User: The target is PTS lactose/cellobiose transporter subunit IIA from Enterobacteriaceae.

Target sequence: MTDEQRWFSIIACAGESFSLLNDALQAAKSGDITEAERCFNESENILQQAHHIQSESLQGEINGQPIAFSMLFVHAQDHLMNVLLAQNIYREFIELHKNKLSGR

Starting nanobody, numbered sequentially: QVQLVESGGGSVQAGGSLRLSCAASGSTEFVLQYGWFRQAPGKEREGVAALNLVDDKTYYADSVKGRFTVSLDNAKNTVYLQMNSLKPEDTALYYCAARLVASDYPFIEERYKYWGQGTQVTVSA

Computed backbone of the complex, before any changes:
Amino acid sequence: MTDEQRWFSIIACAGESFSLLNDALQAAKSGDITEAERCFNESENILQQAHHIQSESLQGEINGQPIAFSMLFVHAQDHLMNVLLAQNIYREFIELHKNKLSGR
Amino acid sequence: QVQLVESGGGSVQAGGSLRLSCAASGSTEFVLQYGWFRQAPGKEREGVAALNLVDDKTYYADSVKGRFTVSLDNAKNTVYLQMNSLKPEDTALYYCAARLVASDYPFIEERYKYWGQGTQVTVSA
Repeated sequence: MTDEQRWFSIIACAGESFSLLNDALQAAKSGDITEAERCFNESENILQQAHHIQSESLQGEINGQPIAFSMLFVHAQDHLMNVLLAQNIYREFIELHKNKLSGR
Repeated sequence: QVQLVESGGGSVQAGGSLRLSCAASGSTEFVLQYGWFRQAPGKEREGVAALNLVDDKTYYADSVKGRFTVSLDNAKNTVYLQMNSLKPEDTALYYCAARLVASDYPFIEERYKYWGQGTQVTVSA
């Protein structure tokens, strides 16, 4: 896998992971907590696959193969970090909806 | 951007074996997961086997575990499904599918972007 293929794959995984976070929230808002949790867990798993791809590149840099700077590389890292933050926030949103259903 | 063409289907008696092939072409370097699905007459399409290209993990439905094996020949860009000890209930139209992301939830058909036309497998008692 070339560096360019890695960056595109990370962006694709981050995009689908974020789409699943939105699906999870919509399911929670509709009262379907089982579906919300399923989408959220899939989102986490897809992002773990993107981390695996990133880790291969970081291992190469540690071993003396520096990553060439590019705007695509920066873009991929931005997407990955944004979705990691969003997962923590969307977990709390889903919990709020769960509590609303159960404590009302 | 990814085209999939299945082959190798046919008729076989129970206990027999078949190997399905799925030739992938186009932007195959971006595929991170392949799946095999099947649809029996009057039933919903279901996942059968999958291969995650990020970690090389394989997945199987409980109904085929131990009998079916999924593999990839990178040189030919061809995914195989080896089906052994076939049963009449394995009779279905078998589809190859591909996606540009990977997950440990490989049998959600809505997550697969690219699909083949299917190849028929018929297993007689």

Model: All the structures and binding changes here are computational predictions, not observations.

User: Would the F30->V variant bind less well than the starting design?

Model: No, it is predicted to bind better and becomes the reference. In the binder's CDR1, F30 rests against the target's Q5 and F8. Valine keeps Q5 but trades F8 for M1, while the binder's E29 leaves Q5. A compact hydrophobic group may fit this end of the target more easily.

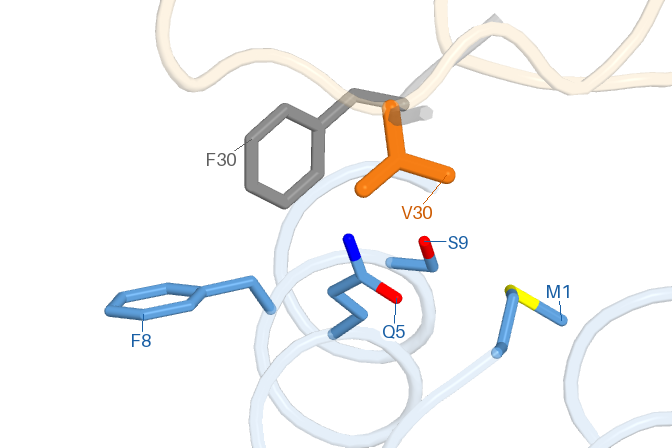
F30->V near the target's M1, Q5, F8 and S9, with the old side chain gray, the new one orange and target residues blue. Throughout, dashed lines are the polar contacts of just the one model drawn; the discussion ignores those that don't recur across predictions.

User: If the binder carried D104->E, would binding get stronger?

Model: No, predicted binding weakens sharply. D104 in CDR3 lies against the target's N45, hydrogen bonding through both backbone and side chain. Glutamate yields no reliable pose. Since the charge is unchanged, its extra length is the likely problem.

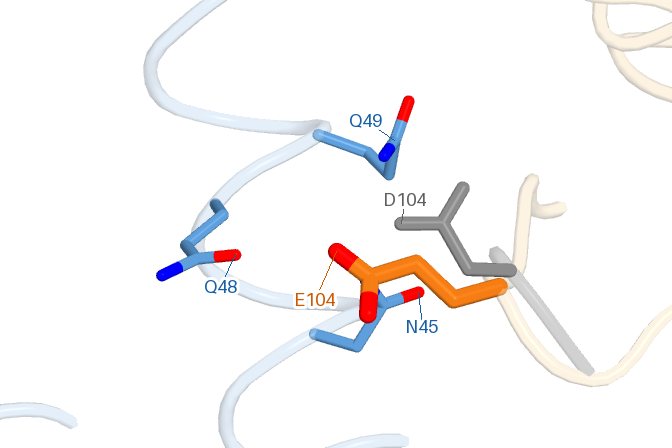
D104->E laid onto the reference pose, by the target's N45, Q48 and Q49.

User: How would Y105->D change the interaction?

Model: It is expected to weaken it greatly. The CDR3 tyrosine covers the target's N41, E42 and N45, whereas the variant has no convincing placement. Aspartate removes the broad ring and probably brings negative charge too near E42.

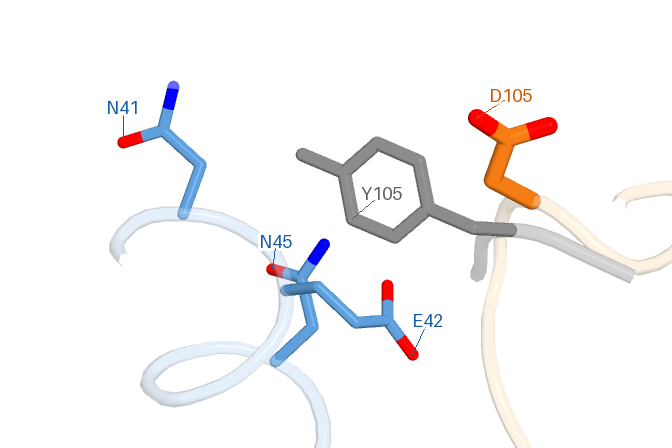
Y105->D beside the target's N41, E42 and N45.

User: How does A102->M stack up against the reference?

Model: Behind it in predicted binding. Methionine keeps this CDR3 position's contact with the target's Q49 and adds a backbone hydrogen bond to it, but the binder shifts. Its L100, S103 and Y105 gain contacts with the target's A12, E42 and R38, respectively. In CDR2, however, N52 and V54 lose Q49, and V54 loses its backbone hydrogen bond to the target's H52. Those losses seem to outweigh the gains.

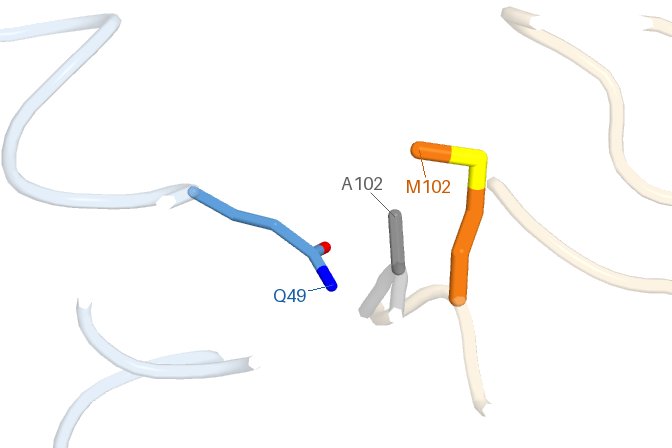
A102->M next to the target's Q49.

User: Do S27->I and A102->P together reduce affinity?

Model: No, predicted affinity increases, and this becomes the reference. Position 27 in CDR1 makes no lasting target contact either way. P102 sits against the target's Q49 as alanine does, while the binder's V54 loses that contact. Proline might stiffen CDR3 in a useful shape, but the contacts don't explain the gain, and neither mutation can take sole credit.

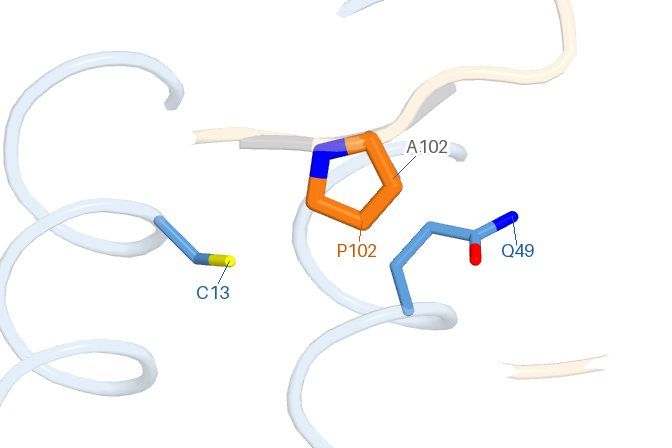
A102->P with the target's C13 and Q49.

User: Is N52->D likely to hurt the interaction?

Model: Yes, the model predicts that it hurts badly. The binder's N52 hydrogen bonds to the target's Q49, and with aspartate no dependable pose emerges. The mutation removes a hydrogen bond donor and adds negative charge to a binder already carrying D55 and D104. Either could matter.

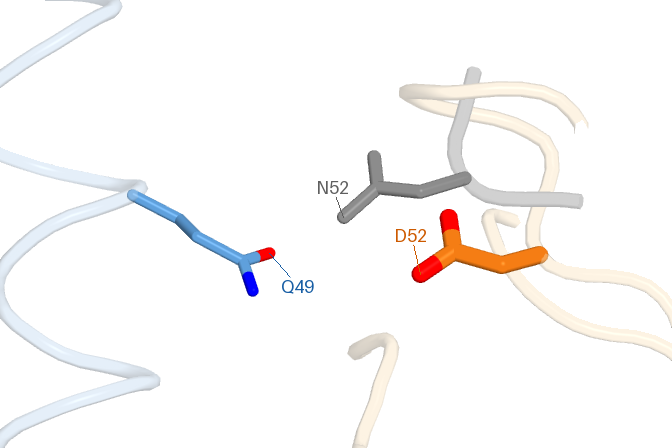
N52->D facing the target's Q49.

User: Would a variant with V30->F and L100->V bind less well than the reference?

Model: Yes, much less well in the prediction. F30 returns to the target's Q5 and F8 and gives up M1, and the binder's E29 regains Q5. In CDR3, L100 has no steady contact, and valine only grazes the target's A12. The drop fits the earlier preference for V30, though L100->V may contribute.

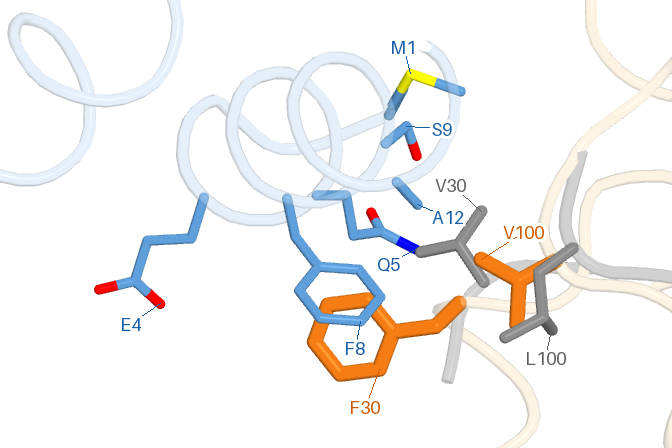
V30->F and L100->V with the target's M1, E4, Q5, F8, S9 and A12.

User: With both N52->D and D104->N, would binding get stronger?

Model: Yes, it is predicted to strengthen, making this the new reference. D52 keeps the hydrogen bond to the target's Q49. N104 retains the packing and backbone hydrogen bond with the target's N45, while its side chain bonds to N41 instead. The binder's S103 gains packing and a hydrogen bond with the target's E42, V54 regains Q49, and Y105 leaves N41 and N45.

Since N52->D alone fares badly, D104->N makes it acceptable here, perhaps by offsetting the added charge near an acidic target surface.

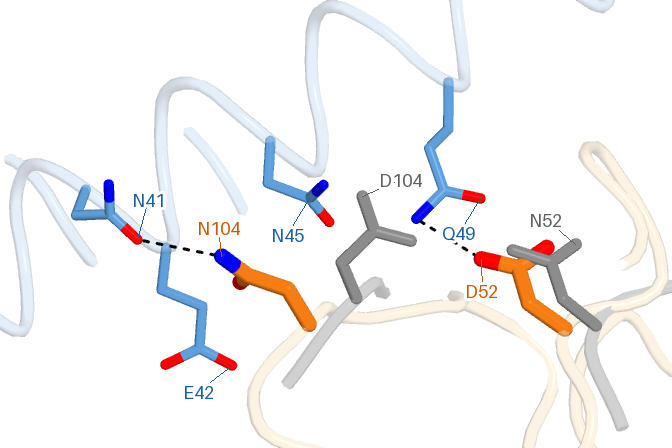
N52->D and D104->N with the target's N41, E42, N45 and Q49.

User: How would L32->M change the interaction?

Model: It would weaken it greatly, according to the model, leaving no credible pose. L32 in CDR1 only brushes the target's S9 and I53, which hardly explains such a loss. Branched leucine may help support the binding loops.

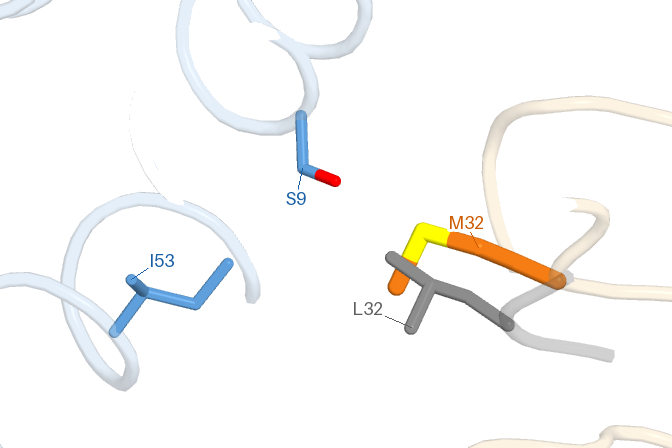
L32->M near the target's S9 and I53.

User: How does D55->I with N104->D compare with the reference?

Model: Roughly level in predicted binding, so the reference stays. In CDR2, D55 skims the target's Q49 and H52, while isoleucine settles against Q49. D104 keeps the packing and backbone bond with the target's N45 but loses the bond to N41. The binder's D52 and D104 can thus coexist when D55 is replaced, suggesting that their combined charge matters.

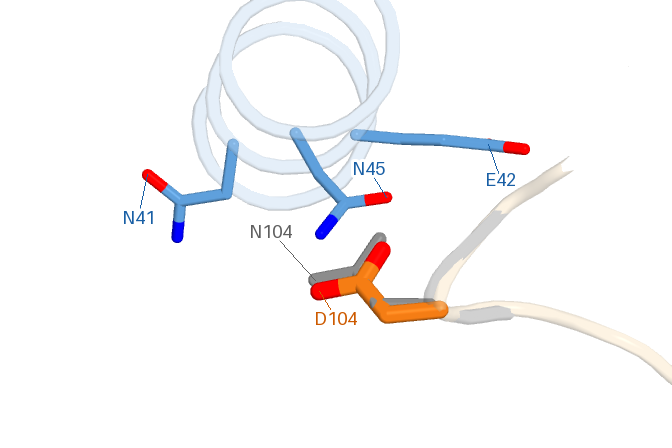
N104->D beside the target's N41, E42 and N45.

User: Do V101->N and P102->F reduce affinity?

Model: Yes, computed affinity falls steeply, and the pose becomes uncertain. V101 in CDR3 nestles among the target's A12, C13, E16 and I46, a largely nonpolar patch that probably suits asparagine poorly. Phenylalanine may also crowd the target's Q49, where proline fits. Either could be responsible.

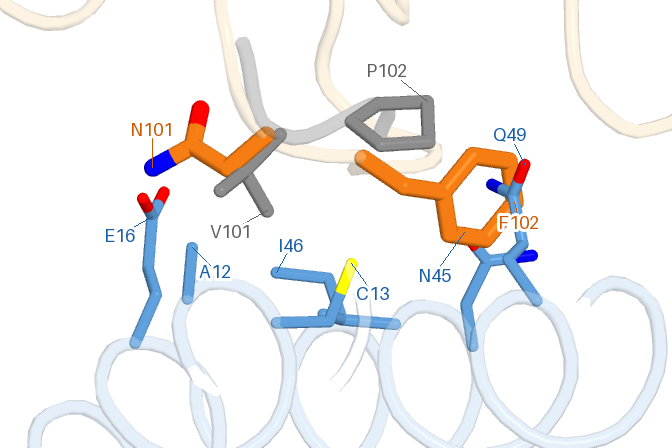
V101->N and P102->F laid onto the reference pose, by the target's A12, C13, E16, N45, I46 and Q49.

User: Are R99->S and P102->A likely to hurt?

Model: Yes, they are expected to hurt severely, and no clear pose remains. Serine cannot replace the salt bridge from R99 in CDR3 to the target's E16. Alanine at 102 contacts the target's Q49 in earlier designs, so I suspect the missing arginine more, although the effects aren't separated.

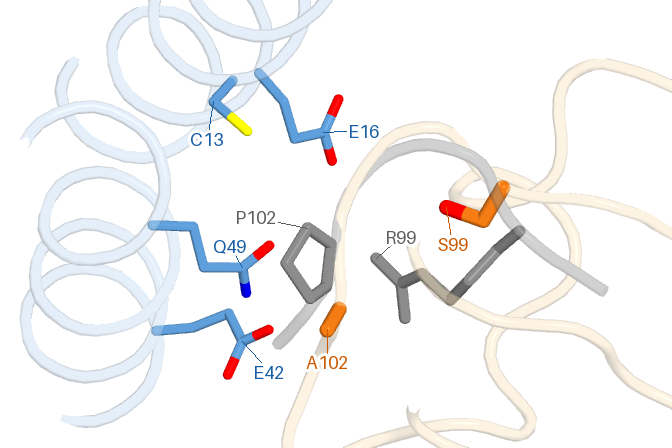
R99->S and P102->A with the target's C13, E16, E42 and Q49.

User: Would V101->A with N104->K bind less well than the reference?

Model: Yes, far less well by prediction, with no trustworthy placement. Alanine would fill less of the patch around the target's A12, C13 and I46. Lysine is probably too long to reproduce N104's hydrogen bonding with the target's N41 and N45. Both may contribute.

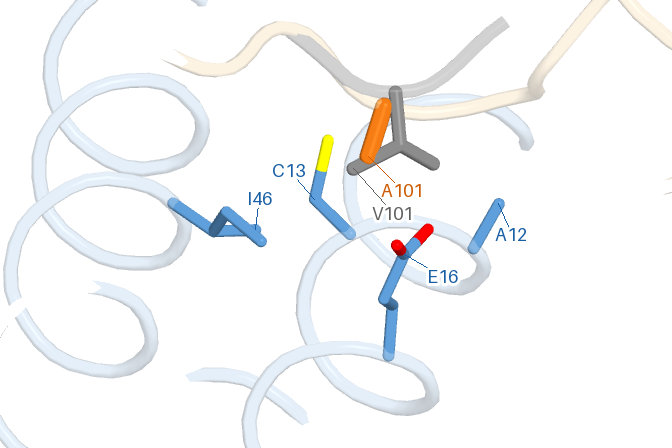
V101->A among the target's A12, C13, E16 and I46.

User: If the binder carried S103->N and Y105->K, would binding strengthen?

Model: No, modelled binding weakens drastically, and the binder finds no settled position. S103 hydrogen bonds to the target's E42 and fits against E42 and I46, where asparagine may be too bulky. Y105 lies against the target's R38 and E42. Lysine could attract E42, but it lacks the ring and might repel R38.

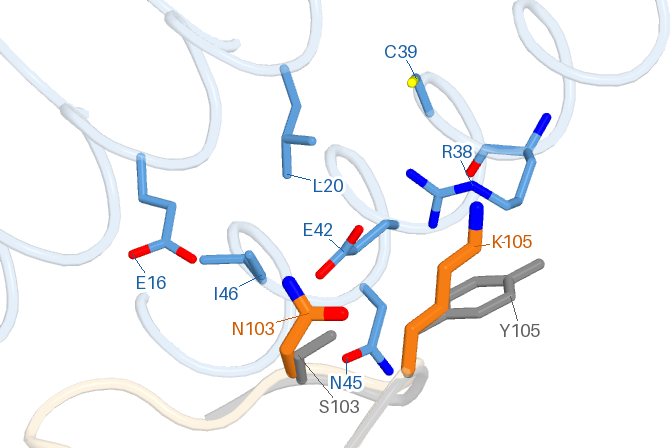
S103->N and Y105->K laid onto the reference pose, by the target's E16, L20, R38, C39, E42, N45 and I46.

User: How would V30->S with D55->E change the interaction?

Model: The prediction is a much weaker interaction without a well-defined pose. Serine removes the hydrophobic group that meets the target's M1 and Q5. Glutamate extends an acidic side chain that scarcely reaches the target's Q49 and H52. Lost packing is a plausible cause, but it isn't isolated.

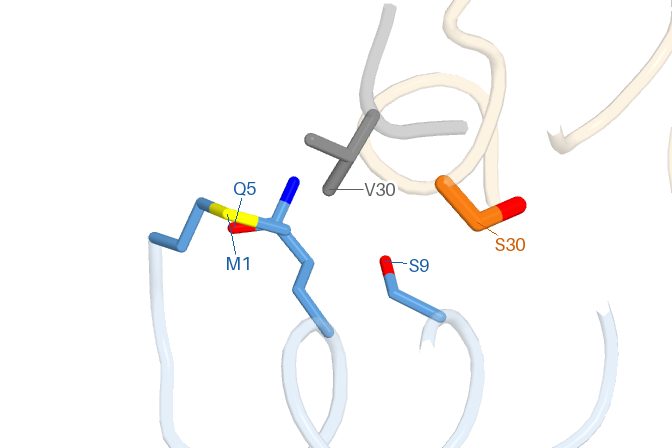
V30->S near the target's M1, Q5 and S9.

User: How does N104->Q stack up against the reference?

Model: Far behind in predicted binding. Glutamine still touches the target's N45 and bonds to N41's backbone, but the backbone hydrogen bond to N45 disappears. The binder's S103 also stops packing against the target's E42 and I46. D55 gains a hydrogen bond to the target's Q49, and the binder's R111 moves away from the like-charged R38, apparently without compensating. As with glutamate, one extra carbon seems too much here.

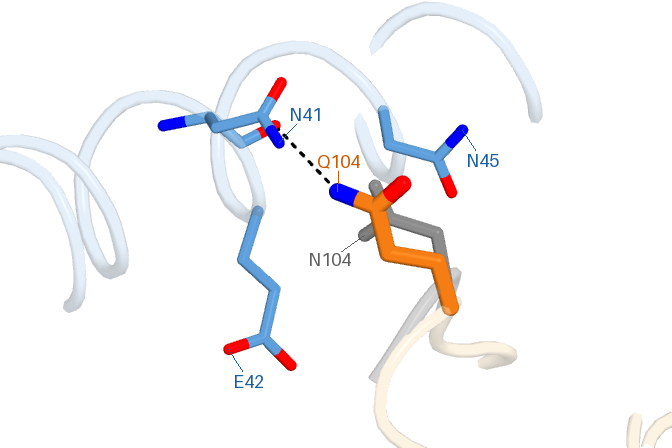
N104->Q beside the target's N41, E42 and N45.

User: Do P102->A and N104->D reduce affinity?

Model: Yes, predicted affinity drops heavily, with no reliable pose. Alanine replaces the rigid proline beside the target's Q49, and aspartate loses the amide that bonds to the target's N41. The binder again carries D52, D55 and D104 together, as in the N52->D variant. That supports the charge explanation, though losing proline may also matter.

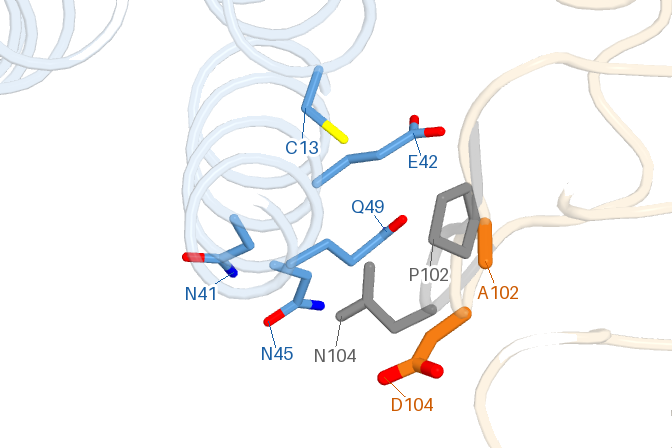
P102->A and N104->D with the target's C13, N41, E42, N45 and Q49.

User: Are D55->W and Y105->D likely to hurt?

Model: Yes, the predicted damage is large, and the placement is uncertain. Aspartate replaces the ring lying against the target's R38 and E42. Tryptophan adds bulk where D55 only skims the target's Q49 and H52. Y105->D is very unfavorable alone in an earlier design, so this says little about tryptophan.

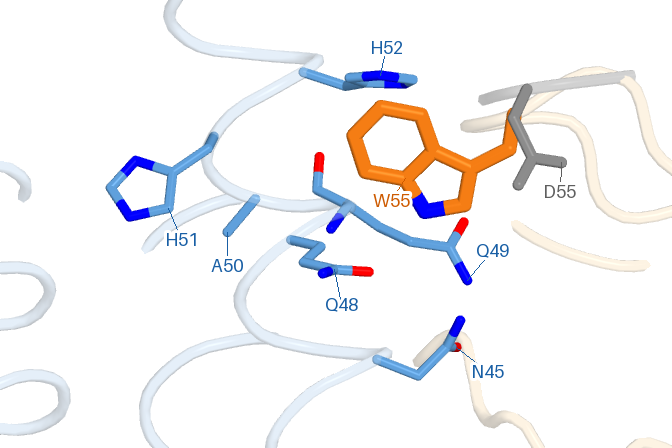
D55->W laid onto the reference pose, by the target's N45, Q48, Q49, A50, H51 and H52.

User: Which design is best overall?

Model: The one carrying S27->I, F30->V, N52->D, A102->P and D104->N. It is predicted to bind far better than the start, with moderate confidence in the interface.

Its sequence is: QVQLVESGGGSVQAGGSLRLSCAASGITEVVLQYGWFRQAPGKEREGVAALDLVDDKTYYADSVKGRFTVSLDNAKNTVYLQMNSLKPEDTALYYCAARLVPSNYPFIEERYKYWGQGTQVTVSA

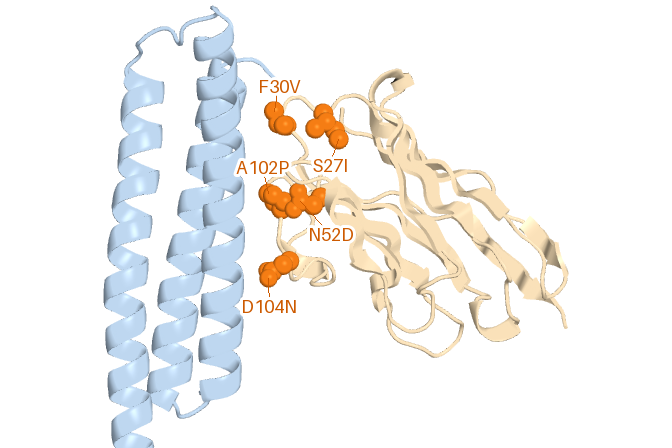
The whole final complex, with the target pale blue, the binder pale orange and side chains that differ from the start as orange spheres.

User: What does this target want from a binder?

Model: The predictions favor a close-fitting CDR3 against the target's helices. Hydrophobic V101 fills the patch at the target's A12, C13 and I46, compact P102 meets Q49, and small, polar S103 bonds to E42. Short N104 bonds to the target's N41 and N45, and aromatic Y105 covers R38 and E42. Positive R99 pairs with the target's E16, and R111 with E16 and E42. Several of these preferences rest on paired mutations or contacts alone.

Outside CDR3, the predictions favor valine at 30 against the target's M1 and Q5, leucine at 32, a hydrogen bond from 52 to Q49, and hydrophobic V54 against Q49, H52 and I53. They argue against bulk at 102, longer side chains at 104, aspartate at 105, and aspartates at 52, 55 and 104 all at once.